# Side-chain changes in a minibinder against a bacterial alpha/beta hydrolase

The surface that this binder covered on a bacterial alpha/beta hydrolase was mostly one helical stretch, rich in alanine and other nonpolar residues, with a loop and a few arginines along its borders. The binder was an 89-residue minibinder of three helices. All structures and outcomes described here came from prediction, and none was measured.

Target sequence: MTGADAPLYTDGLPAPPGGFARWVAASDGVRLRAGIWPEGSRGTVLMLPGRTEYVEKYLHVAVAMAAGGLATVIVDWRGQGLADRLLPDRAAGHVGAFRDYQRDVEAFTGLMRGIGLPEPWFLMAHSMGGCIGLRALLEGLPVRAAVFSGPMFGIRIEPWLRPAAWAVGLASRAVGLGGGYAPTTGAESYVLTTPFADNALTTDPEMYALMQAQLRAHPELALGGPTRHWLAEALIECRALRALPSPDLPAYTAYGSEEQIADTADMIDRMARWPGGRIEAYPGARHEVIMETPERRARFFAAALALYAAAAAAPAPARGPASGSGSGPAPAGPAPAPDPDRALRS

Starting binder: SPEIDRKEPEVLAAYAKLEAFLDAGNPDMLAYNKTLLEIVQISRQYLQLPRQVAIDNGDTKGAKGHLSLILTIEEVIKALKAKIARMEQ

In silico complex, binder last:
């Protein structure tokens, strides 16, 4: 169902001109939504959000990228935003198999090709979107550089709680109880029920209030906690990715020193093993660097735009054994040129 | 906490069993479910200490979180035992 008009709730917030949203169908028939800001002579950024997120949360990303001459695509994953919800309980954050998110990525890149959005393409990803993005890169996502905000290369779990988290996820799935909420979570939106002072996401009161206002105005965008099935799938995927080599393209990871949701040791390890990768801690920032204070956001976007500009100026990378074109184990599509030199890593 | 530190050998044993199982690929499903049952039973036992420490310290949020996890584990233990019994018939 690629190309049919979808809602886009800008609500008078700043956005680049010419933005619109489209419905797009994944290969298994799941309906997704993409927000598109098509103006950008220097290329296109594919913005992959995290769990609970939606297109409208990242209007400010589209603004920042447009200021750098880039078009932007922001997406709703299966099971959240205005995409199809995957259980009768619309509040439950669920996925059948974590690899199903790769069907979503394929649908989004197919839409981008169908529209003819300007090349080269670049990746920006937050949290769960970083986990999905890493798999997509390893399977040939055709981008020249990748920028991560608090990527979920692992879920932060206290070491003594980790066996219990695995056990709850795996065992609940094995006995048909995987559709229940993970412990300590329920149908309520974190952003709508957690006071700003106590939140793990951002130190910026205006960005927190923005998310609350969006979800109050458009309650169909809200999502509750993850299912136990989702937890099991996420833990398995993070473990599988940890065993794989890193992609070989320029990459930048930003994380907050106060990160409490994604595992920073896994971020550091991933980027240390990434030939073109660099990682930077943002002192005082929490999980959502991309939603932090104006100064932190400006630093993050400046680093992203600099990385993208450098990657665009270099020769296009050749396809290596660790990459393919835009899909999972399927054969590589149109091949990109060789990946150019980048900052050294240990 | 010292109570949590004293449980480290049980945590490491649970991790070792889990990791061996994940590495096995295409396991005997009866053996898989029995291994999961053992892991959830170790987890249930292990979690009693940190819950009590949270109660003793007046950490209401922590105590509720541990209880939520323990109750979930108890639900899962009951269902796993029933599933294993059916598989063994």
């Amino acid at each position: 169902m690629t190309g049919a008009d979808a809602p886009l709730y800008t609500d008078g917030l700043p956005a680049p001109p010419g933005g619109f949203a489209r419905w797009v169908a994944a290969s298994d028939g799941v309906r997704l939504r993409a927000g598109i800001w098509p103006e950008g002579s220097r290329g296109t950024v594919l913005m992959l959000p995290g769990r609970t997120e939606y297109v409208e949360k990242y209007l400010h990303v589209a603004v920042a990228m447009a200021a750098g001459g880039l078009a932007t695509v922001i997406v709703d994953w299966r099971g959240q935003g205005l995409a199809d919800r995957l259980l009768p309980d619309r509040a439950a954050g669920h996925v059948g198999a974590f690899r199903d998110y790769q069907r979503d990525v394929e649908a989004f890149t197919g839409l981008m090709r169908g529209i003819g959005l300007p090349e080269p393409w670049f990746l920006m990803a937050h949290s769960m979107g970083g986990c999905i993005g890493l798999r997509a890169l390893l399977e040939g996502l055709p981008v020249r550089a990748a920028v991560f905000s608090g990527p979920m290369f692992g879920i932060r779990i206290e070491p003594w709680l980790r066996p219990a988290a695995w056990a709850v996820g795996l065992a609940s799935r094995a006995v048909g109880l995987g559709g229940g909420y993970a412990p300590t979570t329920g149908a309520e939106s974190y952003v709508l029920t957690t006071p700003f002072a106590d939140n793990a996401l951002t130190t910026d009161p205006e960005m927190y209030a923005l998310m609350q206002a969006q979800l109050r105005a458009h309650p169909e965008l809200a999502l509750g906690g993850p299912t136990r099935h989702w937890l099991a799938e996420a833990l398995i995927e993070c473990r599988a990715l940890r065993a794989l080599p890193s992609p070989d393209l320029p990459a930048y990871t930003a994380y907050g020193s106060e990160e409490q949701i994604a595992d920073t040791a896994d971020m550091i390890d991933r980027m240390a093993r990434w030939p073109g990768g660099r990682i930077e801690a943002y002192p005082g920032a929490r999980h959502e660097v991309i939603m932090e204070t104006p100064e932190r956001r400006a630093r993050f976007f400046a680093a992203a735009l600099a990385l993208y500009a450098a990657a665009a100026a270099a020769p296009a990378p050749a396809r290596g054994p660790a990459s393919g074109s835009g899909s999972g184990p399927a054969p590589a599509g149109p091949a990109p040129a060789p990946d150019p030199d980048r900052a050294l890593r240990s | 906490s010292p109570e949590i530190d004293r449980k480290e050998p049980e945590v490491l044993a649970a991790y070792a069993k889990l990791e061996a199982f994940l590495d096995a690929g295409n396991p005997d499903m009866l053996a898989y479910n029995k291994t999961l049952l053992e892991i959830v039973q170790i987890s249930r036992q292990y979690l009693q200490l940190p819950r009590q420490v949270a109660i003793d310290n007046g950490d209401t949020k922590g105590a509720k979180g541990h209880l939520s996890l323990i109750l979930t584990i108890e639900e899962v233990i009951k269902a796993l035992k029933a599933k294993i019994a059916r598989m063994e018939q």

The target helix ran from W160 to V175, flanked by loop residues P183 and T184 and by R228 and R239. Each mutant was made from, and compared with, the working design, meaning the best design up to that point.

## Mutant 1: S43->V and T72->E

Together, S43->V and T72->E left the predicted stability of the complex about unchanged. On binder helix 2, valine kept the serine's contact with target A164 and added P163. On helix 3, glutamate gave up the threonine's contact with target V168, stayed against P183 and formed a salt bridge with R228.

Binder E75 meanwhile lost its own bridge to that arginine, so one charge pair may simply have replaced another. Hydrogen bonds to the target backbone were also traded, with binder Y15 gaining one and S68 losing one. Neither change was kept.

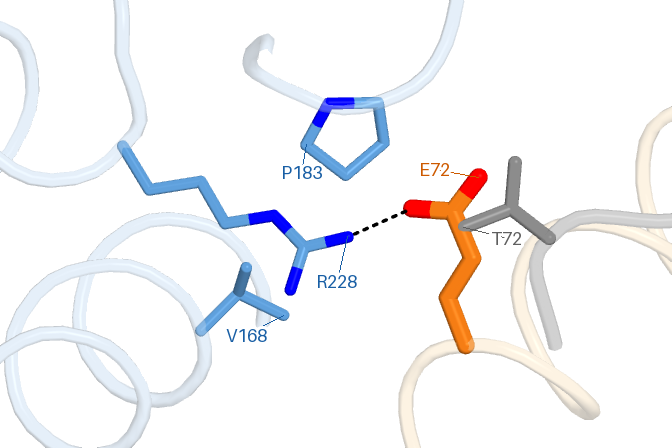
T72->E beside target V168, P183 and R228, with the old side chain gray, the new one orange and target residues blue. Only one of the repeated predictions is pictured each time, with dashes for its possible hydrogen bonds; the text follows the consensus of the predictions, so the two can differ.

## Mutant 2: S68->N

The S68->N variant was predicted to bind about as well as the working design. On helix 3, asparagine preserved the hydrogen bond to the backbone of target T184, although it no longer rested against that residue. Either small polar side chain seemed able to serve the loop, and serine stayed.

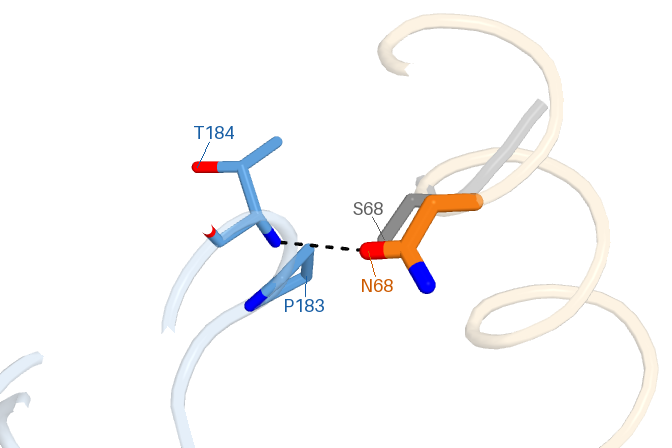
S68->N beside target P183 and T184.

## Mutant 3: L36->I and E75->K

According to the structural model, L36->I with E75->K decreased binding. Isoleucine on helix 2 touched target L170 and A171, as leucine had. Lysine on helix 3 still lay against target L177, but the salt bridge to R228 was gone. Placing a positive charge near an arginine was the likelier cause, though a cost from isoleucine's different branching could not be excluded. Both changes were dropped.

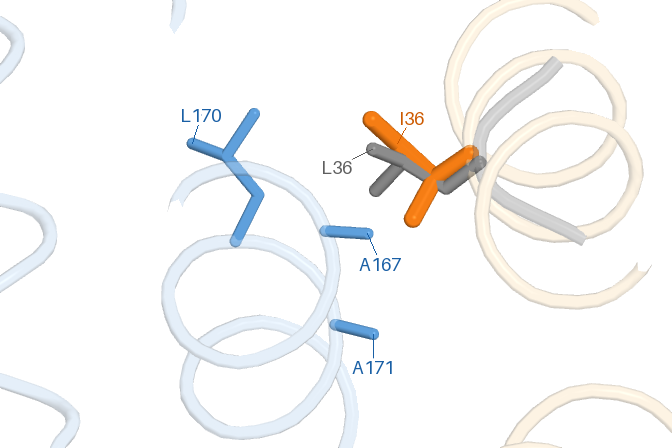
L36->I beside target A167, L170 and A171, with the old binder laid onto the new pose.

## Mutant 4: V11->F

Carrying V11->F, the binder was essentially unchanged in predicted binding. Valine on helix 1 had touched target W160 and P163, whereas phenylalanine touched only P163. Elsewhere, binder K83 gained a salt bridge with target D341. The larger ring apparently found no extra surface to cover, and valine was retained.

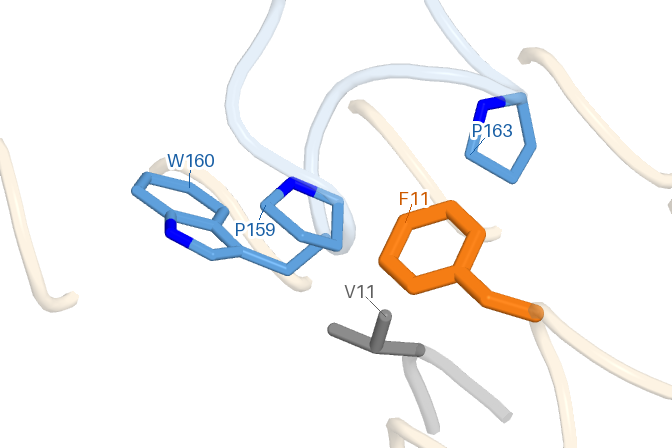
V11->F beside target P159, W160 and P163.

## Mutant 5: Y15->G

For Y15->G, the computed call was no real difference. Tyrosine on helix 1 had lain against target R162 and P163, while glycine only grazed P163. Losing a whole ring at no evident cost suggested that these contacts contributed little. The change was not adopted.

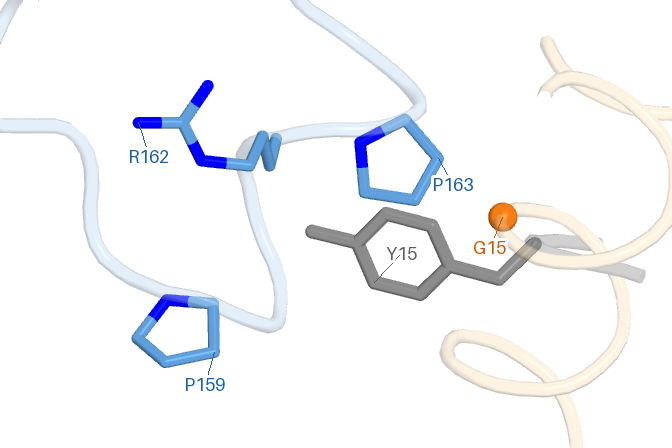
Y15->G beside target P159, R162 and P163.

## Mutant 6: L18->Y and L22->Q

L18->Y and L22->Q were predicted to render the binder less potent than the working design. Both helix 1 leucines had covered target W166, and L22 had also touched R239. Tyrosine now only brushed target R173, and glutamine had no lasting partner. The salt bridge from binder D23 to target R239 disappeared, as did contacts from binder Y15 to target P163 and binder L47 to target W160.

Uncovering the tryptophan at 166 plausibly explained the decline, but the blame could not be divided between the two changes. The leucines stayed.

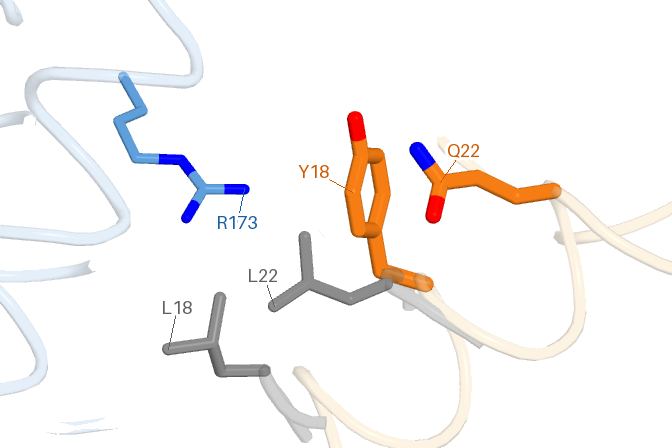
L22->Q and L18->Y with target R173, the old binder laid onto the new pose.

## Mutant 7: H66->M and L80->W

The modelled outcome of H66->M with L80->W, both on helix 3, was a greatly destabilized complex. Methionine touched target W160 as histidine had. Tryptophan kept the leucine's contacts with target A171 and V175 and added A174. Elsewhere, binder I4 lost target W160, and binder E19 gained a backbone hydrogen bond to target R239.

These contacts did not explain so large a decline. The tryptophan may have been too bulky to sit against the target helix, but neither change was tested alone. Both were discarded.

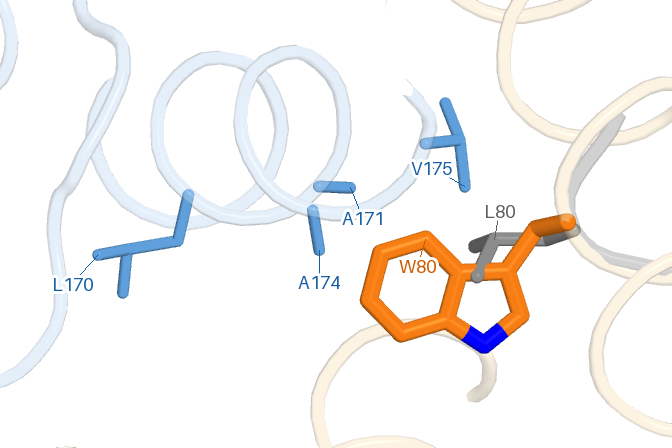
L80->W beside target L170, A171, A174 and V175.

## Mutant 8: I4->W and L36->W

The variant with I4->W and L36->W, set against the working design, was a far weaker binder in the prediction. On helix 1, the new tryptophan met target W160 as isoleucine had. On helix 2, W36 added target A167 to the leucine's partners, L170 and A171, while binder L47 lost target W160.

Position 36 faced the middle of the target helix, where a large ring might hold the two proteins apart. The contacts alone did not establish this, and position 4 could have contributed. Neither change went forward.

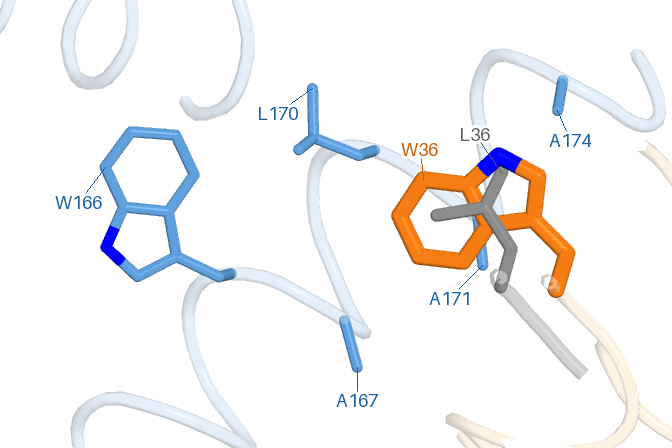
L36->W beside target W166, A167, L170, A171 and A174.

## Mutant 9: N33->Y and Y46->I

In the structural model, N33->Y with Y46->I left binding largely unaffected. Both lay on helix 2. Tyrosine at 33 settled against target A174, which asparagine had scarcely reached, and isoleucine at 46 maintained contact with target W160. Binder Y32 also picked up target A337. The added contacts brought no evident benefit, and the working design stood.

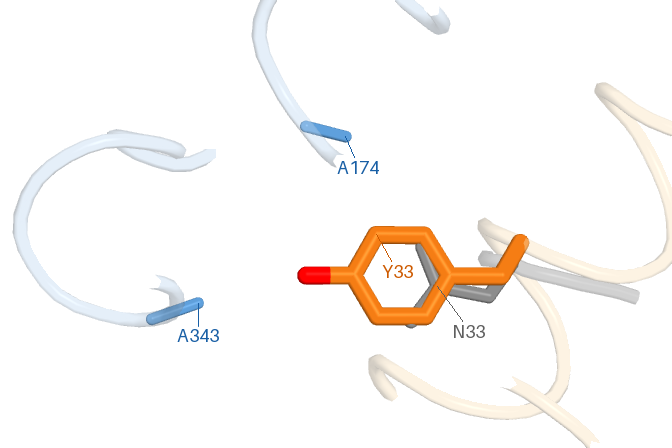
N33->Y beside target A174 and A343.

## Mutant 10: Y46->L

With Y46->L, the binder was about level with the working design in computed binding. Leucine made only glancing contact with target W160, on which tyrosine had rested. Binder L47 also lost W160, but K7 gained it, while binder Y32 and L69 reached target A337 and A164, respectively. These shifts may have offset one another. The change was not kept.

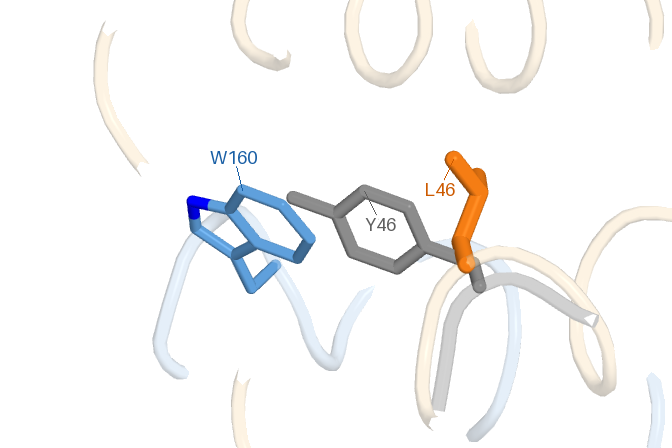
Y46->L beside target W160.

## Mutant 11: Y46->R

The predicted call on Y46->R was again no difference. Arginine hardly reached target W160, and this time no new contacts appeared elsewhere. With isoleucine, leucine and arginine all tolerated, the tyrosine's packing seemed dispensable, although it remained in the working design.

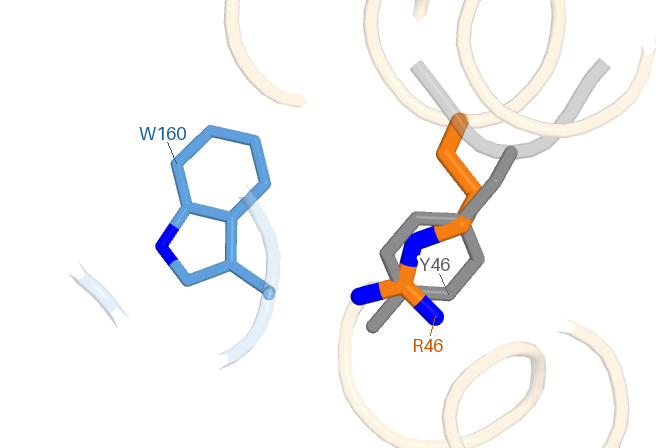
Y46->R beside target W160.

## Mutant 12: E19->K and L80->G

E19->K with L80->G was predicted to leave the binder about equally potent. Glutamate on helix 1 had only skimmed target R239, and lysine found no consistent partner. Glycine at 80 lost the leucine's contact with target A171 and nearly lost V175, while binder Y15 gained packing and a hydrogen bond at target P159.

Read alongside mutant 7, this suggested that position 80 tolerated lost bulk better than added bulk, though both mutants carried a second change. The starting sequence remained the working design.

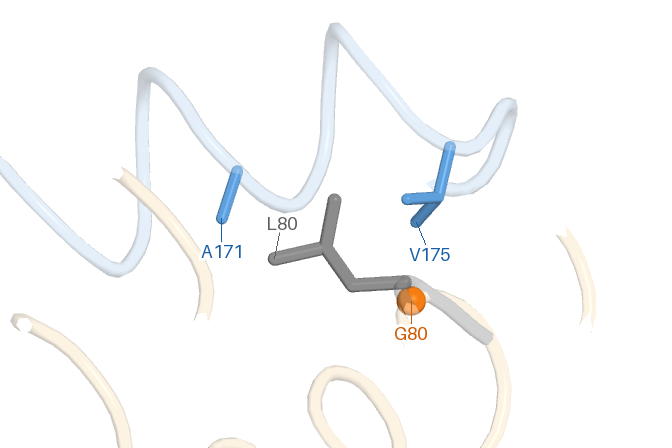
L80->G beside target A171 and V175.

## Mutant 13: P50->K and L69->F

The predicted outcome of P50->K with L69->F was a more stable complex. Leucine on helix 3 had touched only target P183. Phenylalanine kept that contact and reached L161, A164, A165 and V168, spanning the target's helix and loop. Lysine on helix 2 lay against target W160 as proline had, while binder I4 and L47 lost their contacts with it.

The ring plausibly filled a nonpolar hollow above the two small alanines. Replacing proline may also have steadied helix 2, so neither change could take sole credit. Both entered the working design.

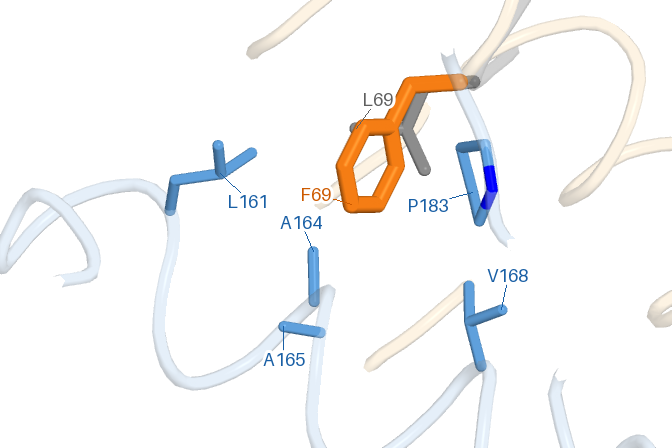
L69->F beside target L161, A164, A165, V168 and P183.

## Mutant 14: V40->L

The V40->L variant was a stronger predicted binder than the new working design. Valine on helix 2 had touched target A167, and the longer leucine reached V168 as well. Binder I73 lost V168, while binder L47 regained target W160. One extra carbon probably improved the fit, and leucine also generally suits a helix better than valine does. The change was carried forward.

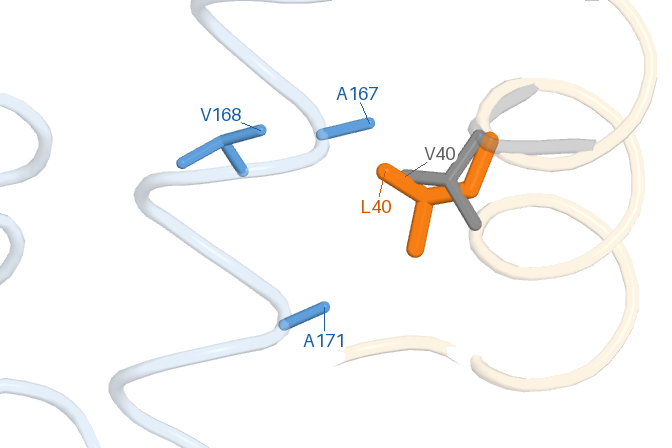
V40->L beside target A167, V168 and A171.

## Mutant 15: F69->W

According to the model, F69->W had little effect on binding. Tryptophan touched the same target residues as phenylalanine: L161, A164, A165, V168 and P183. Binder S43 lost target A164, and binder L47 lost target L161. Either aromatic side chain appeared sufficient to fill the site, and phenylalanine stayed.

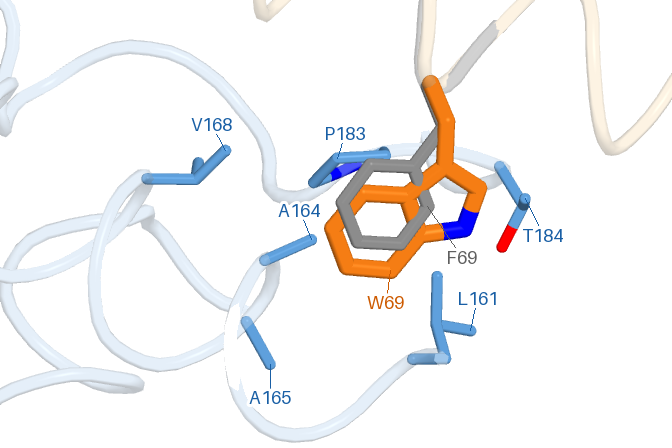
F69->W beside target L161, A164, A165, V168, P183 and T184.

## The final design

The best design was mutant 14, which carried V40->L, P50->K and L69->F. It was predicted to bind far better than the start, with a confidently modelled interface.

Final binder: SPEIDRKEPEVLAAYAKLEAFLDAGNPDMLAYNKTLLEILQISRQYLQLKRQVAIDNGDTKGAKGHLSFILTIEEVIKALKAKIARMEQ

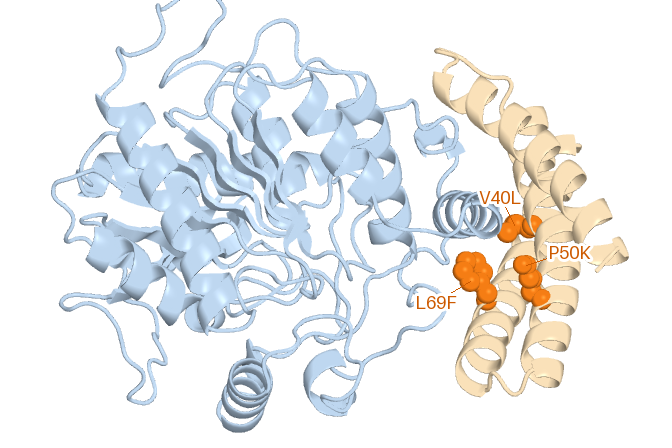
The whole final complex, with the target pale blue, the binder pale orange and the side chains that differ from the start as orange spheres.

## What this target wants from a binder

The predictions favored nonpolar side chains sized to fit the target helix: leucine at binder position 40 against target A167 and V168, and an aromatic ring at 69 between the helix and P183, tested only alongside lysine at 50. They also favored keeping binder leucines 18, 22 and 36 over the patch around target W166 and L170.

At the edges, the favored design placed acidic residues opposite arginines, with binder E75 at target R228 and binder E19 and D23 at target R239. A small polar residue at binder position 68 bonded to the backbone of target T184. Binder positions 11, 15 and 46 tolerated the replacements tried.

The predictions argued against tryptophan at binder position 36 or 80, a positive charge at 75, and more polar residues at 18 and 22. Each of these cautions was inferred from a mutant with two changes, so none was established for a single position.